# Changing a minibinder against a bacterial SnoaL-like protein

A tryptophan on a strand, beside a helix rich in leucine and alanine, marks this site on the target, a bacterial SnoaL-like domain-containing protein. The binder is a 74-residue helical minibinder. All structures and binding changes here are computational predictions, not experimental observations.

Target sequence: MNHEIDRLLARQACLDLVLRAAAFADAGDAQALAQLFAEDGQLQRPGGEVLGGRAAIAAAYSRRPAGRMTRHLVTNTLVELQGPDRASARSQVLLWSCDEADAITPHGRPAQPRQLVGEFDDIFGRSPEGHWLITRRVARFVMYRDLPGT

Starting binder: GDDDDKDLGLTPDELADVRAIRRNSPAYYQIFLIFRDKYRREVREAGPPDSARAREVRREFKEVLRKIVDSFRQ

Modelled complex:
Amino acid sequence: MNHEIDRLLARQACLDLVLRAAAFADAGDAQALAQLFAEDGQLQRPGGEVLGGRAAIAAAYSRRPAGRMTRHLVTNTLVELQGPDRASARSQVLLWSCDEADAITPHGRPAQPRQLVGEFDDIFGRSPEGHWLITRRVARFVMYRDLPGT
Amino acid sequence: GDDDDKDLGLTPDELADVRAIRRNSPAYYQIFLIFRDKYRREVREAGPPDSARAREVRREFKEVLRKIVDSFRQ
């Protein structure tokens, strides 16, 4: 069997998980986000406690501030295969947010003044059914910029 | 093109899967193209189209295609 195809597909699946997690978080789809994790998967948000399991992840992401909109611009993802059923990745993240209550201009809504650069450290596992899942994510903020106020 | 797929003997269902991949994932489609081109060369080098070797090469590619489709649909 062709090991090259198995490696290419594993890398693509892990990258898709990273990108879908950002998309589901931004969409406010806490259940879809949690399903990207293994049933006992762990997620640690910046400065937060470890969320253990899909139910804890979904509950935490269901409690977003009313009207907050986010965009997680994920980039520079480096995937490392660590065997046929395990991989890791590091990603960088630009986090922009705005308030849904603000009026839309031709340039969109004004962004919140604090803009953040973050990192994800991810571990992935391949299930017996062959599906790749996030088994552990550690998220952290690296730096921020506060834009001048109004 | 469609002519590129004839050497590999893809069924209508397999072609439908390839079209779905092409519409929805440039990345998975590039993986498909890489392996399609590799296996088309191997089929051509295997001798007669109905030879034992040509049949084995097509079988191997169909296993690769199934993996691509399964991964895309995860």

The binder's second helix sets Tyr28, Ile31 and Phe35 along the target helix, from Glu4 to Gln12. On its third helix, Val64, Ile68 and Ser71 cover target Ile5 and Leu9, while Lys67 forms a salt bridge with target Asp6. Binder Gln74 rests against target His131 and hydrogen-bonds to the backbone of target Trp132.

Every change is made in the binder, on the best version so far, called the working design.

## Asn24→Gly/Val64→Arg

What happens when Asn24, off the interface, becomes glycine and Val64, against target Ile5, becomes arginine?

Result: The modelled interaction gets stronger, and this becomes the working design. Arg64 still meets target Ile5, plausibly through its hydrocarbon stem, and Gly24 makes no lasting contact. The contacts do not reveal which change helps.

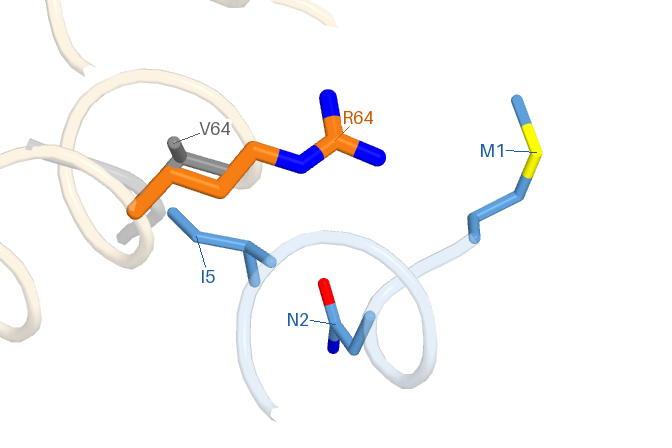
Val64→Arg, with the old side chain gray, the new one orange, and target Met1, Asn2 and Ile5 blue. Dashes in these pictures mark polar contacts in a single prediction; the text goes by what most predictions agree on, which may be fewer bonds.

## Lys38→Leu/Arg64→Val/Ser71→His

Lys38 has no regular target partner, Arg64 touches target Ile5, and Ser71 touches target Leu9. How do leucine, valine and histidine compare?

Result: They underperform badly in silico and are dropped. Val64 and His71 keep the same partners and Leu38 finds none, leaving the large loss unexplained.

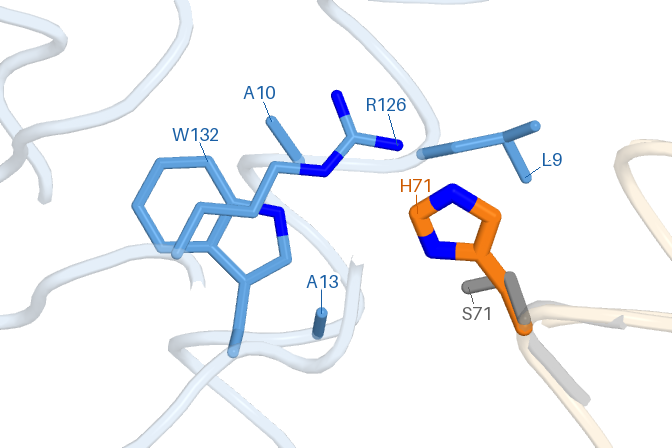
Ser71→His with target Leu9, Ala13 and Trp132.

## Gly9→Asn/Arg64→Gly/Ser71→Tyr

What if binder Gly9, in a loop off the interface, becomes asparagine, while Arg64 and Ser71, on target Ile5 and Leu9, become glycine and tyrosine?

Result: Predicted binding is about the same, so the working design stays. Tyr71 lies against target Leu9, Ala13 and Trp132, hydrogen-bonding to the last. Binder Tyr28 gains a hydrogen bond to target Asp16, and binder Phe35 and Glu42 reach target Met1. However, position 64 releases target Ile5, and Phe35 leaves target Glu4 and Leu8. Gains and losses may cancel.

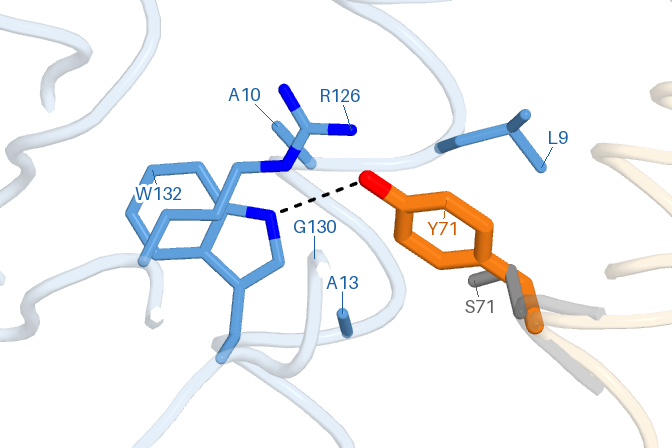
Ser71→Tyr near target Leu9, Ala13 and Trp132.

## Gly24→Lys/Ile34→Thr

Neither Gly24 nor Ile34 consistently touches the target. Does exchanging them for lysine and threonine matter?

Result: The pair is predicted to diminish binding and is set aside. Neither new residue engages the target, so any effect is presumably indirect.

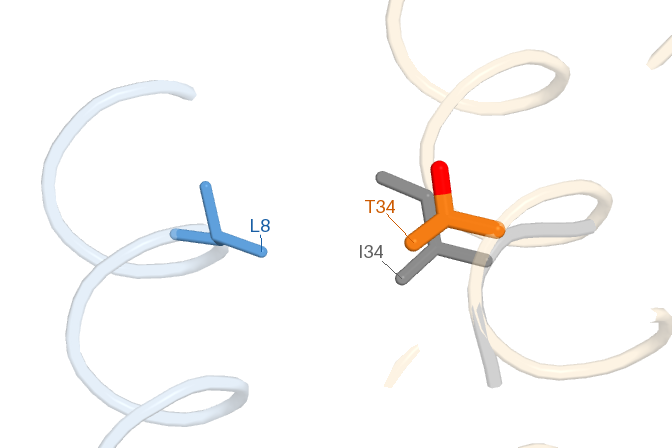
Ile34→Thr beside target Leu8.

## Ala27→Lys/Ser71→Phe

Ala27 sits against target Gln12, and Ser71 against target Leu9. What do the larger lysine and phenylalanine do?

Result: The modelled interaction gets much weaker, with no reliable bound arrangement, and neither change is kept. Lysine may crowd the target helix, or phenylalanine may suffer from lacking tyrosine's hydroxyl.

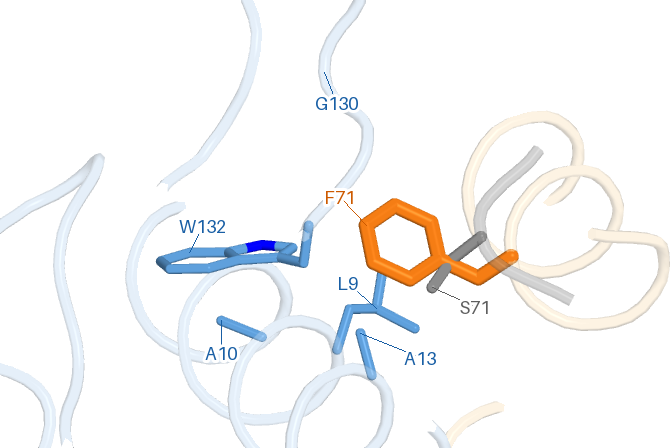
Ser71→Phe with target Leu9, Ala13 and Trp132.

## Arg64→Phe/Gln74→Asn

Arg64 meets target Ile5, while Gln74 engages target His131 and Trp132. What follows from a ring at the first position and a shorter amide at the second?

Result: The combination is computed to be unfavorable and is dropped. Both positions keep their partners, Asn74 adds a backbone hydrogen bond with target His131, and binder Ile31 reaches target Gln12. Binder Phe35 loses target Glu4. Added contacts evidently need not improve a prediction.

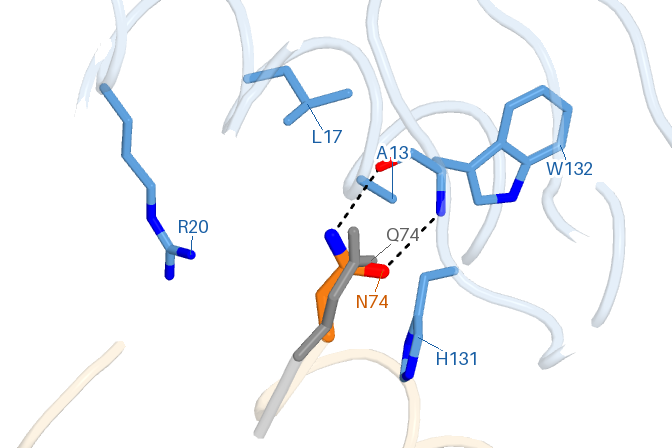
Gln74→Asn near target Arg20, His131 and Trp132.

## Phe35→Met/Arg64→Ser

Phe35 spans target Glu4, Ile5 and Leu8, and Arg64 shares that Ile5. How do methionine and serine fare?

Result: This design underperforms in silico and is discarded. Met35 holds only target Ile5, Ser64 grazes target Asn2 and Ile5, and binder Ser71 leaves target Leu9. The thinner packing may outweigh a new hydrogen bond from binder Tyr28 to target Asp16 and contact between binder Ile34 and target Leu8.

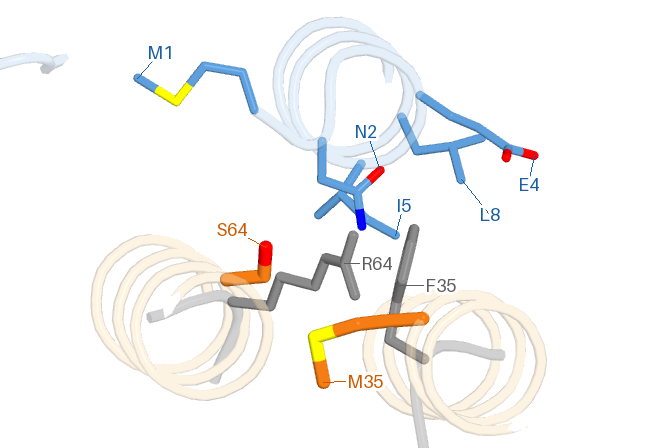
Phe35→Met/Arg64→Ser with target Asn2, Glu4, Ile5 and Leu8.

## Asp17→Asn/Ile34→Thr

Asp17 and Ile34 both lack lasting target contacts. What comes of neutralizing one and making the other smaller and more polar?

Result: The modelled interaction gets weaker, and the working design stands. Neither replacement gains a partner. Threonine's modest helix propensity could be a cost in this setting, but the contacts offer no explanation.

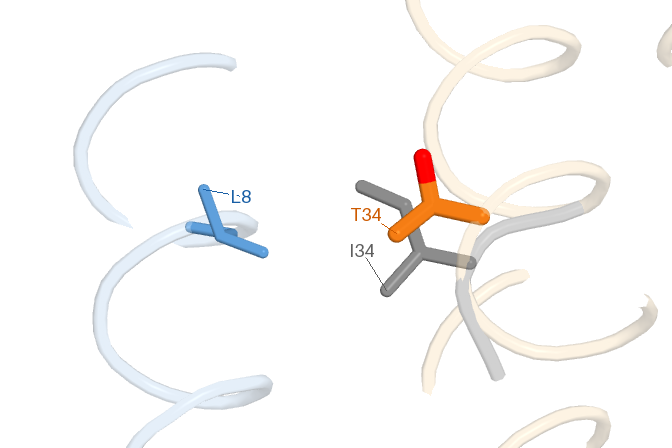
Ile34→Thr and target Leu8.

## Tyr28→Trp/Lys67→Met

Tyr28 lies on target Leu9 and Gln12, and Lys67 pairs with target Asp6. What happens with tryptophan and methionine instead?

Result: The changes are predicted to diminish binding sharply and are rejected. The binder cannot be placed with confidence. Methionine cannot form the salt bridge, and tryptophan may be too bulky, so either could be responsible.

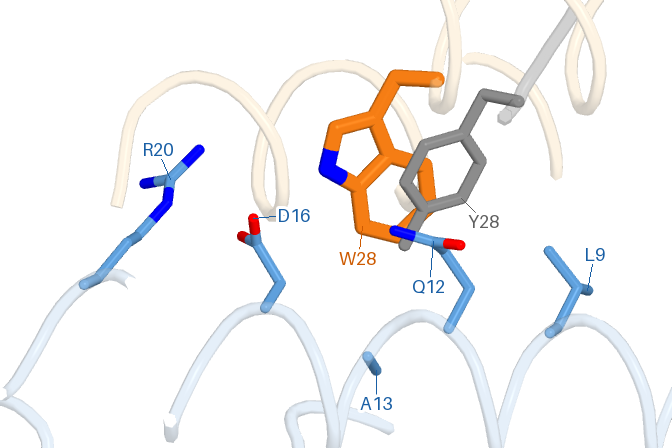
Tyr28→Trp near target Leu9, Gln12 and Asp16.

## Glu42→Lys/Ile68→Leu

Glu42 has no steady target partner, whereas Ile68 touches target Ile5 and Leu9. What do a charge reversal and a shifted side-chain branch bring?

Result: They are computed to be highly unfavorable and are not kept. No dependable complex emerges. Leucine may fit the hydrophobic patch less well, or the new charge may disturb the binder.

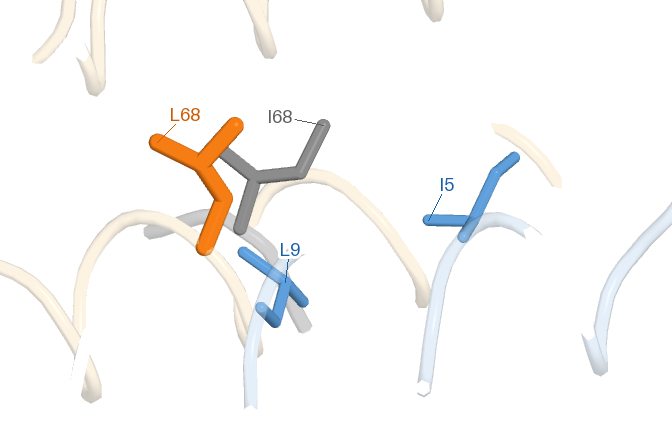
Ile68→Leu with target Ile5 and Leu9.

## Leu15→Ala/Phe35→Leu

What if Leu15, off the interface in the first helix, shrinks to alanine while Phe35, on target Glu4, Ile5 and Leu8, becomes leucine?

Result: The modelled interaction gets far weaker, so both are dropped. Leu35 retains only target Ile5. Binder Arg64 shifts from that residue to target Asn2, Ile68 also loses it, and binder Ser71 leaves target Leu9, suggesting that the third helix loosens its hold.

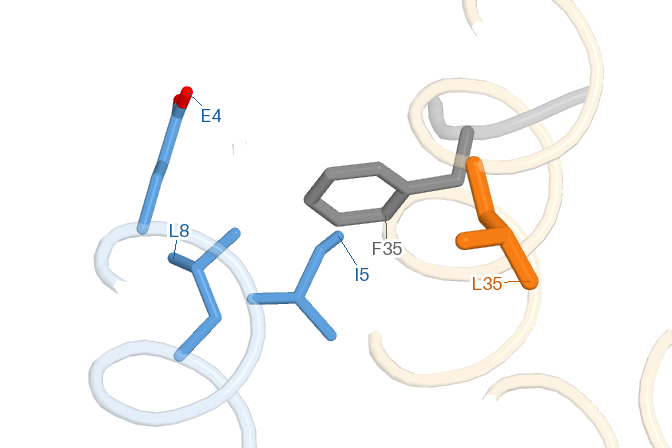
Phe35→Leu beside target Glu4, Ile5 and Leu8.

## Ala27→Phe/Phe35→Leu

Ala27 touches target Gln12, and Phe35 covers target Glu4, Ile5 and Leu8. What if the first gains a ring and the second loses one?

Result: The design underperforms severely in silico, lacks a trustworthy pose and is set aside. Both larger residues tried at position 27 accompany large losses, hinting at limited room, though neither is tested alone.

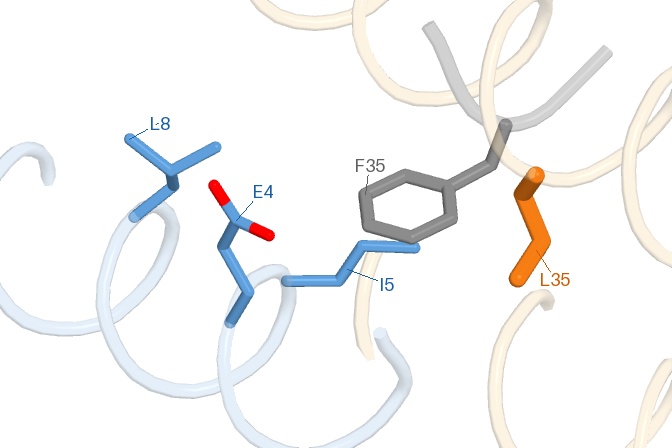
Phe35→Leu with target Glu4, Ile5 and Leu8.

## Ile31→Lys/Glu63→Tyr

Ile31 rests on target Leu8 and Leu9, while Glu63 just brushes target Asn2. How does the site respond to lysine and tyrosine?

Result: Predicted binding falls steeply, the binder's placement becomes uncertain, and neither change is retained. Burying a charge against two leucines is a likely cause, although Tyr63 may contribute.

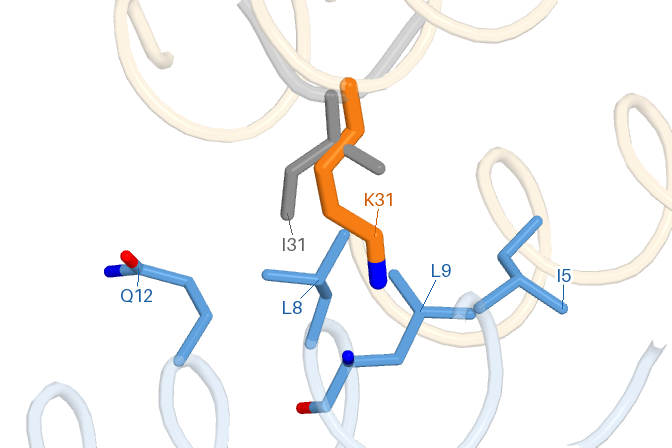
Ile31→Lys overlaid on the working design's pose, with target Ile5, Leu8, Leu9 and Gln12.

## Phe35→Asn/Lys38→Leu/Ser71→Tyr

Phe35 covers target Glu4, Ile5 and Leu8, Lys38 has no regular partner, and Ser71 touches target Leu9. What do asparagine, leucine and tyrosine do together?

Result: They are predicted to boost binding, and all three enter the working design. Tyr71 again contacts target Leu9, Ala13 and Trp132, with a hydrogen bond to Trp132, and binder Tyr28 hydrogen-bonds to target Asp16. Asn35 keeps only target Ile5, which binder Ile31 and Ile34 now also touch. Leu38 remains unengaged. Tyrosine's reach may pay off because Ile5 stays well covered, but no single change can be credited.

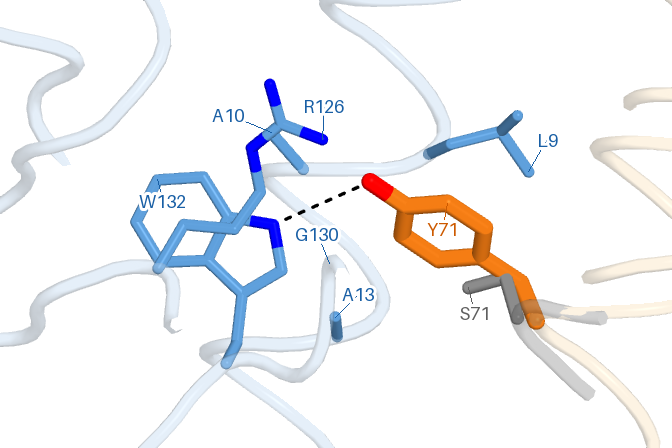
Ser71→Tyr among target Leu9, Ala13, Arg126 and Trp132.

## Arg64→Tyr/Gln74→Lys

Arg64 lies against target Ile5, and Gln74 against target His131. What is the effect of tyrosine and lysine here?

Result: The pair is computed to be strongly unfavorable and is discarded. Without a credible bound structure the cause is uncertain, but a ring may fit poorly at position 64, or lysine may suit the target strand less well than glutamine.

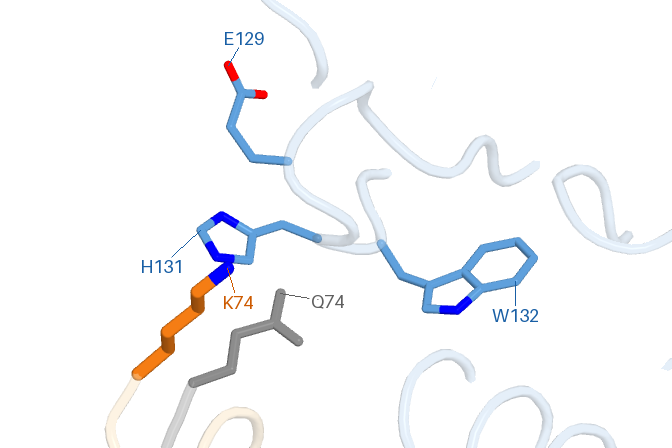
Gln74→Lys overlaid on the working design's pose, with target Glu129, His131 and Trp132.

## Ile34→Thr/Arg64→Gly

Ile34 now touches target Ile5 and Leu8, and Arg64 still meets that Ile5. What happens when both shrink?

Result: This version outperforms the working design in silico and replaces it. Thr34 keeps both partners, Gly64 only skims target Asn2 and Ile5, and binder Leu38 gains target Glu4. Less bulk may let the start of the target helix settle against the binder. Both changes appear in earlier designs that bring no gain, so their value seems to depend on the surrounding residues.

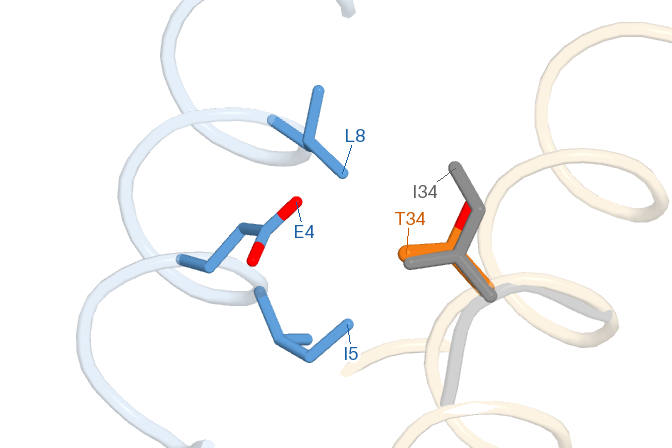
Ile34→Thr near target Glu4, Ile5 and Leu8.

## Leu38→Tyr/Ile68→Thr

Leu38 contacts target Met1 and Glu4, and Ile68 bridges target Ile5 and Leu9. How do two hydroxyl-bearing replacements fare?

Result: The modelled interaction gets weaker, and neither is kept. Tyr38 holds only target Met1, and Thr68 only target Leu9. Binder Thr34 loses target Ile5 and Leu8, and binder Glu60 loses target Met1. New packing of binder Tyr39 and Lys67 against target Met1 and Asp6, respectively, apparently cannot offset the reduced hydrophobic cover.

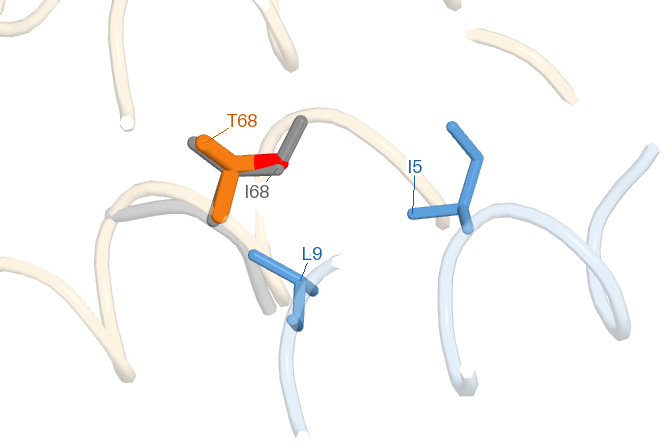
Ile68→Thr with target Ile5 and Leu9.

## Which design comes out best?

The best carries Asn24→Gly/Ile34→Thr/Phe35→Asn/Lys38→Leu/Val64→Gly/Ser71→Tyr relative to the start. It far outperforms the starting binder in silico, and its interface is predicted with confidence.

Final binder: GDDDDKDLGLTPDELADVRAIRRGSPAYYQIFLTNRDLYRREVREAGPPDSARAREVRREFKEGLRKIVDYFRQ

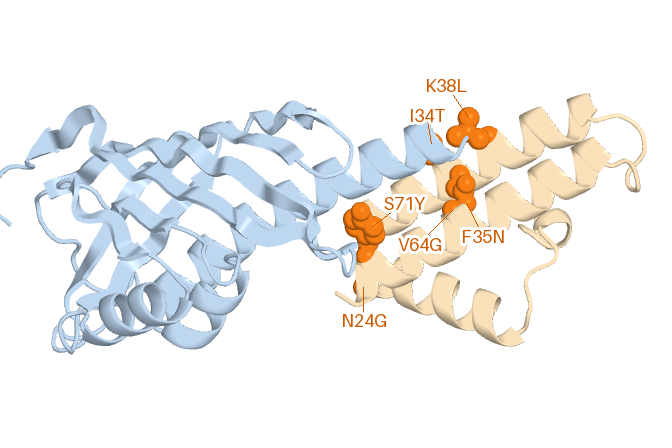
The final complex, with the target pale blue, the binder pale orange, and side chains that differ from the start as orange spheres.

## What does this target want from a binder?

The predictions favor hydrophobic cover over target Ile5, Leu8 and Leu9, centered on binder Ile31 and Ile68. Two binder tyrosines combine packing with hydrogen bonds, Tyr28 to target Asp16 and Tyr71 to target Trp132. Polar binder residues line the edge: Lys67 pairs with target Asp6, while Glu63 and Gln74 hydrogen-bond to target Asn2 and His131.

With Tyr71 present, the predictions favor compact binder residues at 34, 35 and 64, and Leu38 against target Met1 and Glu4. They appear to disfavor bulk at binder position 27, charge at 31, leucine at 35, histidine or phenylalanine at 71, and replacement of Tyr28, Lys67, Ile68 or Gln74. Because every design combines changes, these preferences are inferences that may shift with context.